Mutating a minibinder against RsmG

An arginine juts from a helix, flanked by loops bearing more arginines and small nonpolar residues. This patch belongs to the target, the Sphingomonas 16S rRNA methyltransferase RsmG.

Target sequence: MTEEQAQDWLRDRFGVAAFGRLQQLNLMVAEENGRQNLVAPSTFEVMWNRHILDSAQLVPLAPSSGTWIDVGTGGGFPGLVVAILRNDPVILVEPRRKRADFLVRCVAELGLAGTTVHATRVEQVSDIAMTISARAVASIENILHAAAGCATMATRWLLPRGRFAEADRAQLKRHWRGVFHVEQSLSDAGSSILVLDGVSRR

The starting binder, an 83-residue helical protein: QYTRDDLARAIAAVLDRLESSPEGDEELDNIYDALMWLLEGDDADQDDIDAVINAARAVLNDGGDRDDDRRVRRILRRLRQQQ

The two are predicted to dock like this:
């Protein structure tokens, strides 16, 4: 989407108040990116599509309620965007302390009372989620193993990926049961969102 | 010449090392940040990708040196100036 289209989609779906908080988040990230490497500077002109819409599109794919855990939220994407758009508890897992401190400041300044930040590895998180999101930089199997302690059979996994081919699906099915869906990304037509339900080890 | 799949694997490996090092590691932090910026960028320079992945592999095998660290910091500085 263009920057204008992304903003229109967000405002129309989530309303003016939520959109205002997304605007505030956008400014906070831009300011902090002068002190640490949260987002690539080449994406500043496309922040609404490349980071905010890319994050927000996960919300309608998730169960309507329940705790949401974002693994490796980094500079707050998708985690802080989800926290702005949802009233359910959100847990942001970010082991790099300087980034976690930024997230804590965002939670406070944006008034996100139901959001907590865990400055730890996800393997050390004992909270159970109805939704787990993770930036799919690591292999899907590694994400499933690392966050297994946060999941039940009712948990939905939302994993943004650049590409997910039939070979990738076959590889997962060797060791994992579940229903594996692919949704097309709204922010990048060449990208996919992997939606996993009923995940368990074989 | 490394692929985007190689870039993703390098990111995962560096992150795993950083997560197991609670005190942190500035060299690994810089490598991680450079890898992420190259992955997020639309037109990442192949020479930059190769240089940062080679630096990552060297540091993970306890063989990294000042030239690798200097090269990664130079790449980060250039990427920051491109906006």
């Amino acid at each position: 989407m263009t920057e204008e289209q992304a903003q229109d989609w967000l405002r129309d779906r989530f309303g003016v108040a939520a959109f205002g908080r997304l605007q505030q988040l956008n400014l906070m990230v831009a300011e902090e990116n002068g002190r640490q490497n949260l987002v690539a500077p080449s994406t500043f002109e496309v922040m609404w599509n490349r980071h905010i819409l890319d994050s927000a599109q996960l919300v309608p794919l998730a169960p309507s309620s329940g705790t949401w855990i974002d693994v490796g939220t980094g500079g707050g994407f998708p985690g802080l965007v989800v926290a702005i758009l949802r009233n359910d508890p959100v847990i942001l897992v970010e082991p790099r302390r300087k980034r976690a401190d930024f997230l804590v400041r965002c939670v406070a300044e944006l008034g996100l009372a139901g959001t907590t930040v865990h400055a730890t590895r996800v393997e050390q998180v004992s909270d159970i989620a109805m939704t787990i999101s993770a930036r799919a930089v690591a292999s899907i199997e590694n994400i499933l193993h690392a966050a297994a302690g946060c999941a039940t059979m009712a948990t939905r996994w939302l994993l943004p990926r650049g590409r997910f081919a039939e070979a990738d699906r076959a590889q997962l099915k060797r060791h994992w049961r579940g229903v594996f869906h692919v949704e097309q990304s709204l922010s990048d037509a060449g990208s996919s969102i992997l939606v996993l339900d009923g995940v368990s080890r074989r | 010449q490394y692929t985007r799949d190689d870039l993703a694997r390098a990111i995962a490996a560096v992150l795993d090392r950083l997560e197991s090092s609670p005190e942190g590691d500035e060299e690994l932090d810089n490598i991680y940040d450079a890898l992420m910026w190259l992955l997020e960028g639309d037109d990442a320079d192949q020479d930059d990708i190769d240089a940062v992945i080679n630096a990552a592999r060297a540091v993970l095998n306890d063989g990294g040196d000042r030239d690798d660290d200097r090269r990664v910091r130079r790449i980060l500085r250039r990427l920051r100036q491109q906006q």

Every structure and outcome here comes from modelling, and none has been checked by experiment. Each round mutates the incumbent, the best binder so far, and is judged against it. Residues are the binder's unless assigned to the target.

Round 1 tries E40->K/R80->T, in helices 2 and 4. The starting binder has no reliable placement on the target, so their contacts are unknown. What is the expected effect on binding?

Prediction: Diminished binding. The variant also lacks a reliable placement, leaving no contacts to explain why.

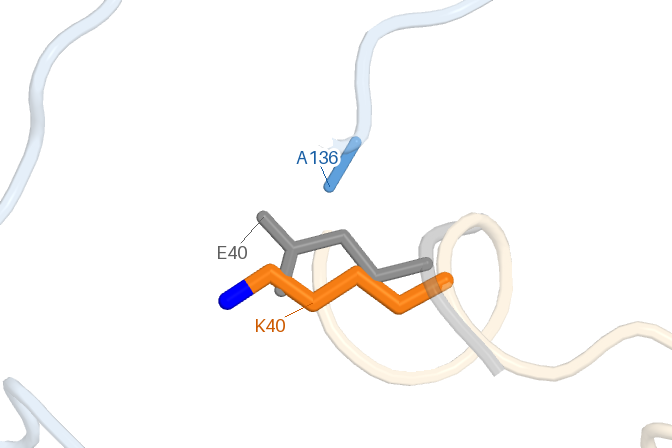
E40->K near target A136, old binder overlaid on the new pose, with the old side chain gray, the new orange and target residues blue. Here and below, any dashes link polar atoms that lie close in one sampled model; the description keeps to bonds found in a majority of the models.

Round 2 pairs two helix 1 mutations with one in helix 4: A8->N/I11->M/R80->N. Their original contacts are likewise unknown. Would this binder hold on more firmly?

Prediction: No, less firmly. Its docking remains uncertain, and so does the cause.

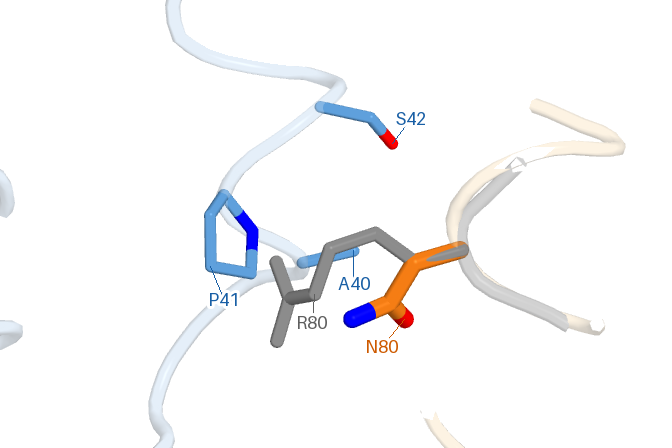
R80->N near target A40, P41 and S42, old binder overlaid.

Round 3 makes E40->L alone, exchanging an acid with no known partner for a nonpolar side chain. Is that likely to harm binding?

Prediction: Yes, likely harmful. Leucine here does not by itself settle the binder on the target.

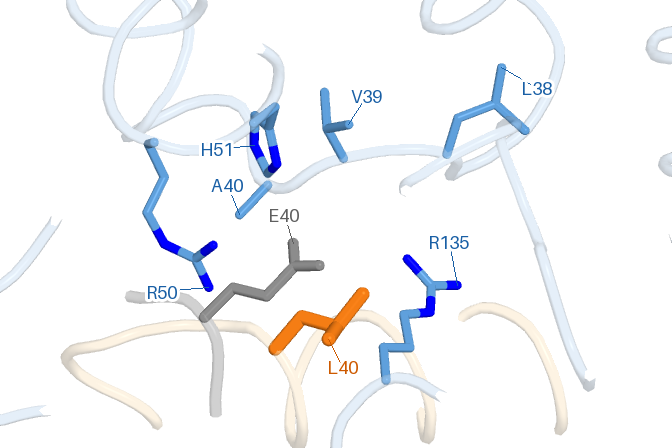
E40->L near target V39, R50 and R135.

Round 4 tries D29->E/E40->F/R80->N, in helices 2 and 4 of the still unplaced binder. Is it correct that this variant outperforms the incumbent?

Prediction: Incorrect; it underperforms, again without a trustworthy pose to interpret.

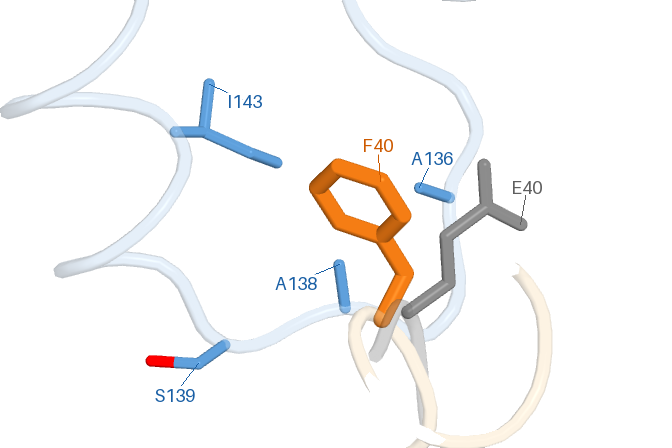
E40->F near target A136, A138 and S139, old binder overlaid.

Round 5 makes I11->H/M36->E, putting polar residues at nonpolar positions of unknown contact in helices 1 and 2. Is stronger binding predicted?

Prediction: Yes, it appears stronger and becomes the incumbent. A definite pose emerges, with E36 forming a salt bridge to target R99 and resting against target V137; H11 has no consistent partner. Charge pairing plausibly anchors helix 2, though neither mutation is tested alone.

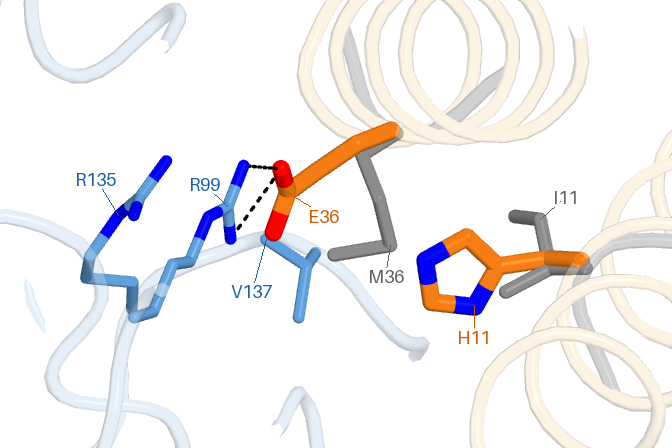
M36->E/I11->H with target R99, R135 and V137, old binder overlaid.

Round 6 tries E19->V/E40->L/G41->D. E19 in helix 1 pairs with target R121, E40 pairs with target R135 and touches target V137, and loop residue G41 has no partner. What effect is expected?

Prediction: Enhanced binding, and all three mutations are kept. V19 meets target P95, L40 lies against target V137, and D41 stays free. Nonpolar packing may repay the two lost salt bridges. E40->L loses in round 3, so its value may depend on context.

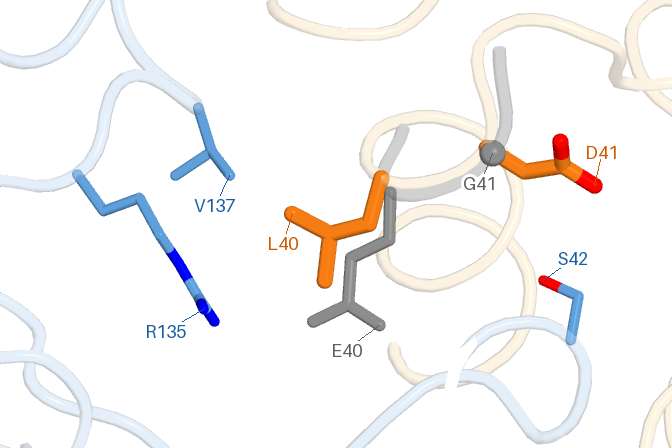
E40->L/G41->D with target S42, R135 and V137, old binder overlaid.

Round 7 makes D16->P/D33->K/L40->M/L79->F. D16 pairs with target R121, while D33 bridges target R96 and R99 and hydrogen-bonds to target N37. L40 touches target V137; L79 touches no target residue. Would the grip tighten?

Prediction: No, it loosens greatly, and the pose becomes unreliable. Lysine facing arginines and proline within helix 1 are both plausible causes.

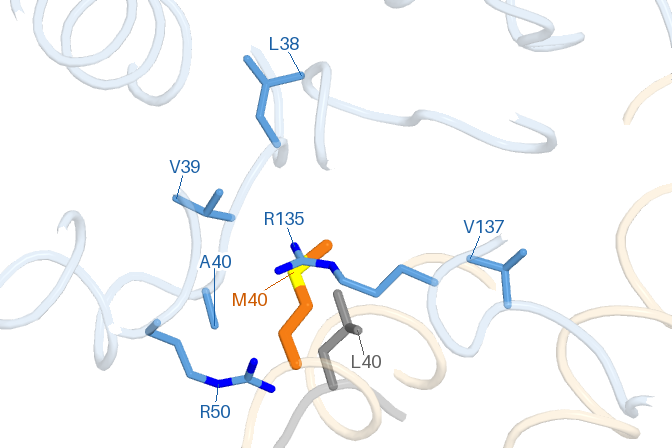
L40->M near target R50, R135 and V137.

Round 8 makes L15->H, where the helix 1 leucine rests on target P95. Is this likely to be harmful?

Prediction: Yes, very harmful. This single mutation costs the binder its defined pose, suggesting that the proline ring needs a nonpolar partner that polar histidine cannot supply.

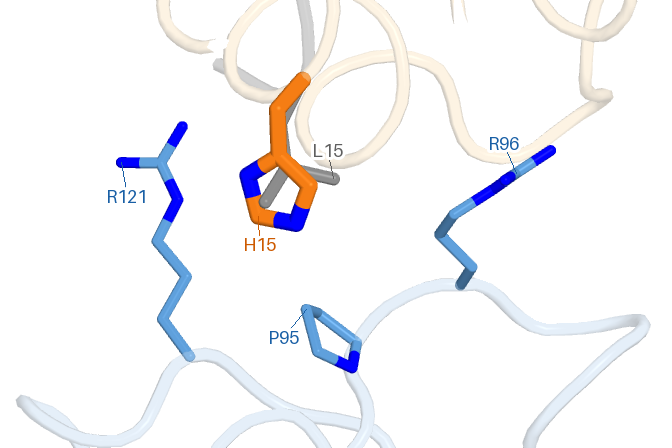
L15->H near target P95, R96 and R121.

Round 9 tries L15->Y/Y32->H/E36->Q/L76->Y. L15 contacts target P95, Y32 lies along target R96, E36 pairs with target R99, and L76 has no partner. Is it correct that this beats the incumbent?

Prediction: Incorrect; it falls far behind, with no dependable pose. Glutamine lacks the charge for a salt bridge, and tyrosine may fit poorly at 15, but their effects cannot be separated.

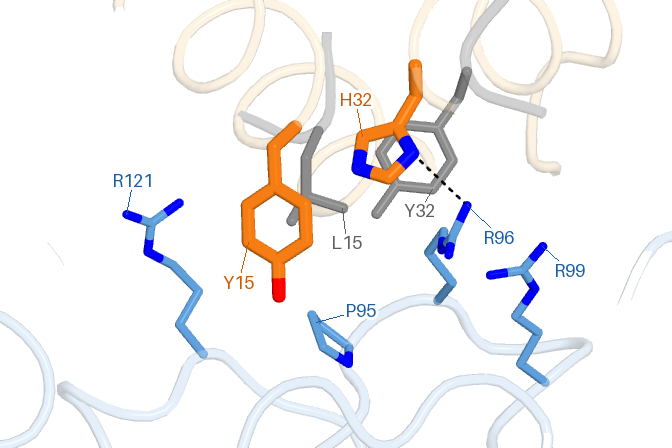
L15->Y/Y32->H near target P95, R96 and R99.

Round 10 makes E36->L/L79->A/R80->T/Q83->I. E36 pairs with target R99, L79 is free, R80 hydrogen-bonds to target N37, and terminal Q83 grazes target E45. Is the variant predicted to bind more strongly?

Prediction: No, more weakly. The binder shifts: L36 only brushes target A136, T80 meets target P41, and A79 and I83 lack partners. Packing is gained at L18, L39 and L40 but lost at H11, D33 and W37. The missing salt bridge may let helix 2 slide.

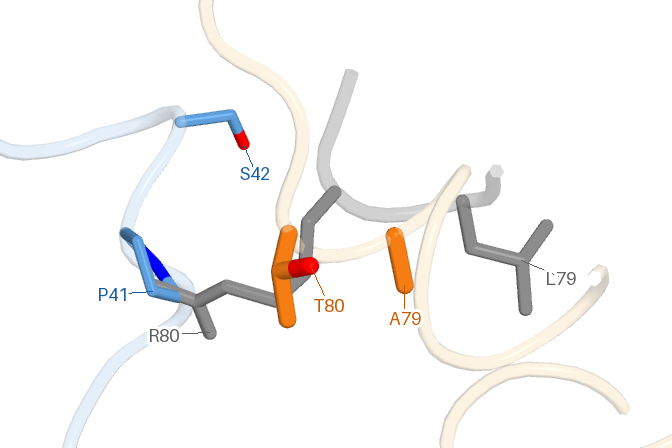
R80->T/L79->A near target P41 and S42, old binder overlaid.

Round 11 tries D16->F/Y32->F/L40->M, whose original residues contact target R121, R96 and V137, respectively. What should happen to binding?

Prediction: It diminishes. F32 still lies along target R96, but F16 offers target R121 packing in place of a salt bridge, and M40 scarcely reaches target V137. Either loss could be responsible.

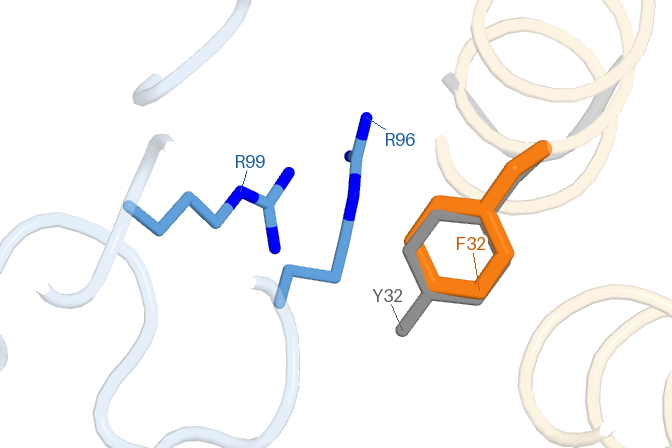
Y32->F with target R96 and R99.

Round 12 makes E23->D, shortening a loop acid that has no lasting target contact. Would the binder hold on more firmly?

Prediction: No, about as firmly, so the incumbent stays. D23 keeps the charge and also makes no contact.

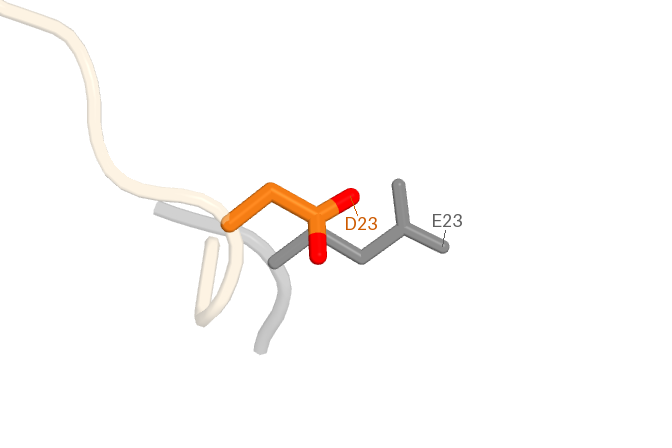
E23->D, with no target residue close enough to draw.

Round 13 tries L15->Q/D33->N/E36->W. L15 rests on target P95, D33 engages target N37, R96 and R99, and E36 shares that last arginine. Is harm likely?

Prediction: Yes, severe harm, and the placement becomes uncertain. Removing two acids and making position 15 polar probably undermines the hold of both helices.

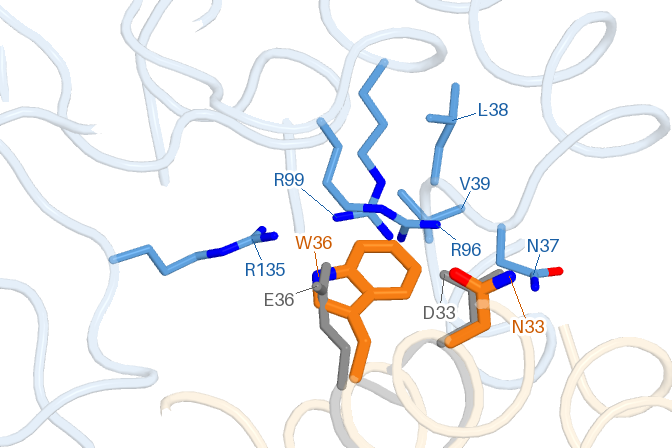
E36->W/D33->N near target N37, R96 and R99, overlaid on the earlier pose.

Round 14 makes Y2->F/D6->E/E23->D/N30->Q, spread from the N-terminus to helix 2. None of these positions steadily touches the target. Is it correct that the variant outperforms the incumbent?

Prediction: Correct, and all four carry forward. The longer Q30 just reaches target N37, and W37 gains packing against target V39. The other three still make no contact, so the interface explains the gain only in part.

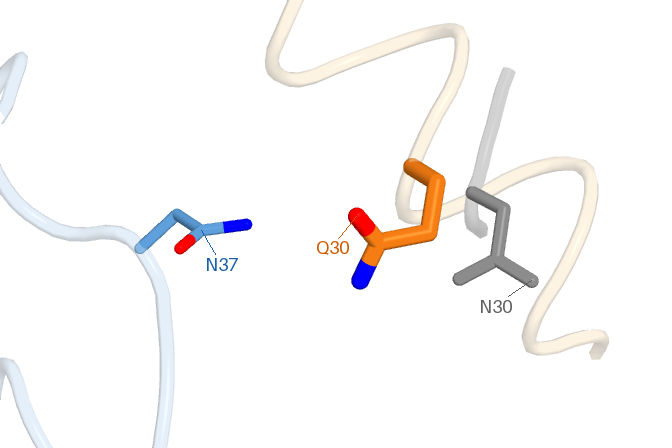
N30->Q beside target N37.

Round 15 tries D16->E/E36->R/L39->V. D16 pairs with target R121, E36 now bridges target R99 and R135, and L39 leans on target V137. Is stronger binding predicted?

Prediction: No, far weaker binding, without a credible pose. An arginine placed between two others should be repelled, although the accompanying mutations may contribute.

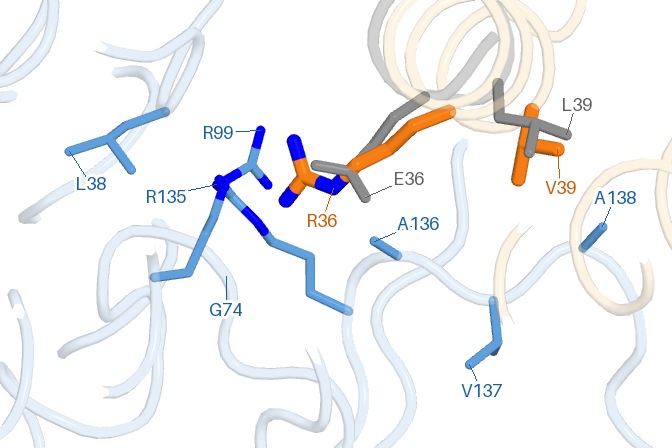
E36->R/L39->V near target R99, R135 and V137.

Round 16 makes L38->Q, at a helix 2 position with no stable target contact. What is the expected effect?

Prediction: Enhanced binding, giving a new incumbent. Q38 has no partner either, but L40 gains contact with target A136. The benefit seems indirect, perhaps a small adjustment of the helix.

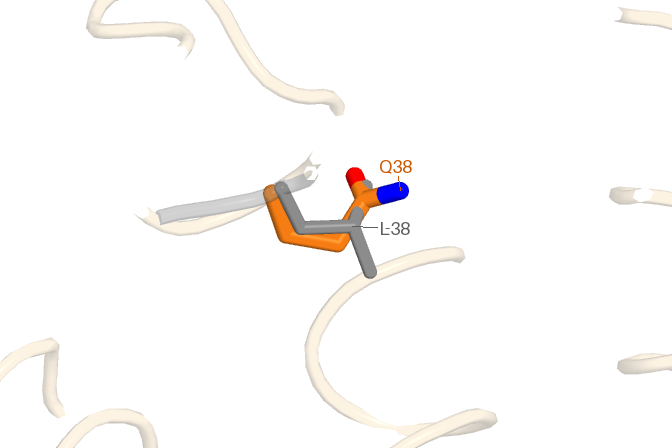
L38->Q, with no target residue within drawing range.

Round 17 tries A8->S/L15->H in helix 1. A8 grazes target V137, and L15 now nestles against target P95, R96 and R121. Would this pair strengthen the hold?

Prediction: No, it weakens sharply. S8 brushes target V137 and S139, while H15 retains only a faint touch on target P95. V19 gains target R121, but L40 loses target R135 and A136. Round 8 points to the histidine as the likely cause.

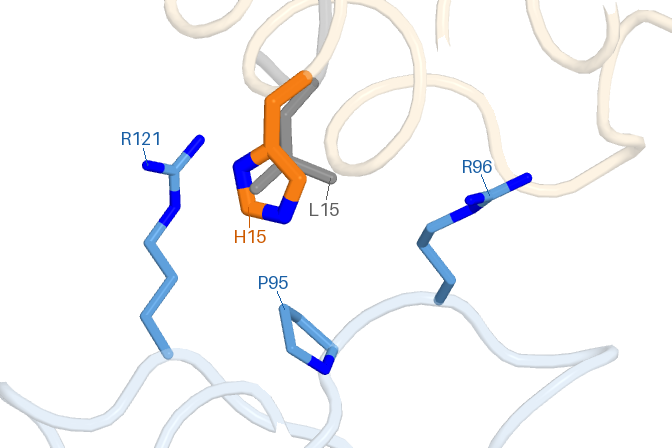
L15->H with target P95, R96 and R121.

Round 18 makes A8->S/D29->E/W37->F. A8 grazes target V137; in helix 2, D29 pairs with target R96 and W37 covers target N37, A40 and P41. Is this likely to be harmful?

Prediction: No, likely beneficial, and the mutations are kept. S8 hydrogen-bonds to the backbone of target V137, and the smaller F37 fits along target N37, L38, V39 and A40. L18 gains packing on target R96, and Q30 a hydrogen bond to target N37. Together these may outweigh the salt bridge lost as E29 drifts to the edge of target R96.

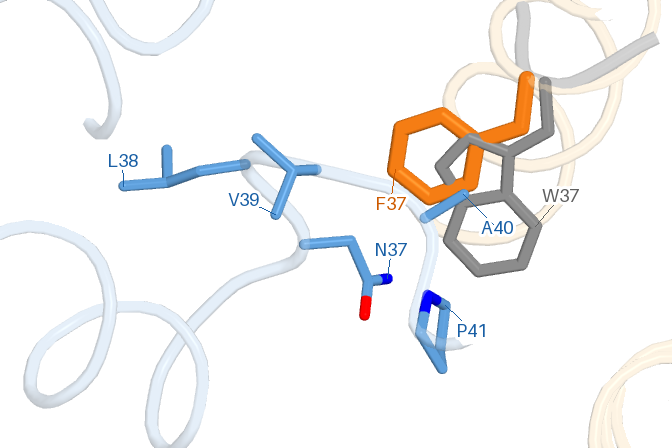
W37->F beside target N37, L38, V39, A40 and P41.

This variant is the best overall, with a confidently modelled interface and far better predicted binding than the start.

Final sequence: QFTRDELSRAHAAVLDRLVSSPDGDEELEQIYDALEFQLLDDDADQDDIDAVINAARAVLNDGGDRDDDRRVRRILRRLRQQQ

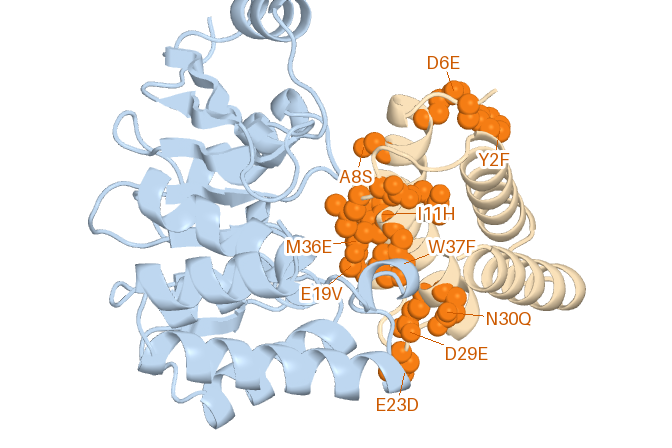
The final complex, target pale blue and binder pale orange, with side chains that differ from the start as orange spheres.

For this target, the predictions favor acids facing its arginines: D33 for target R96 and R99, E36 for target R99 and R135, and D16 for target R121. They also favor nonpolar packing, with L15 and V19 on target P95, L39 and L40 on target V137, and L18 and the aromatic Y32 along target R96. F37 covers the target loop from N37 to A40, while small or flexible polar residues, S8 and Q30, supply hydrogen bonds.

The clearest thing to avoid is histidine at 15, and no other replacement tried there appears in an improved design. Variants that neutralize or reverse the charge at 16, 33 or 36 also fare worse in the models, though always alongside other mutations. Not every salt bridge needs preserving: those at 19, 29 and 40 disappear in rounds that improve predicted binding.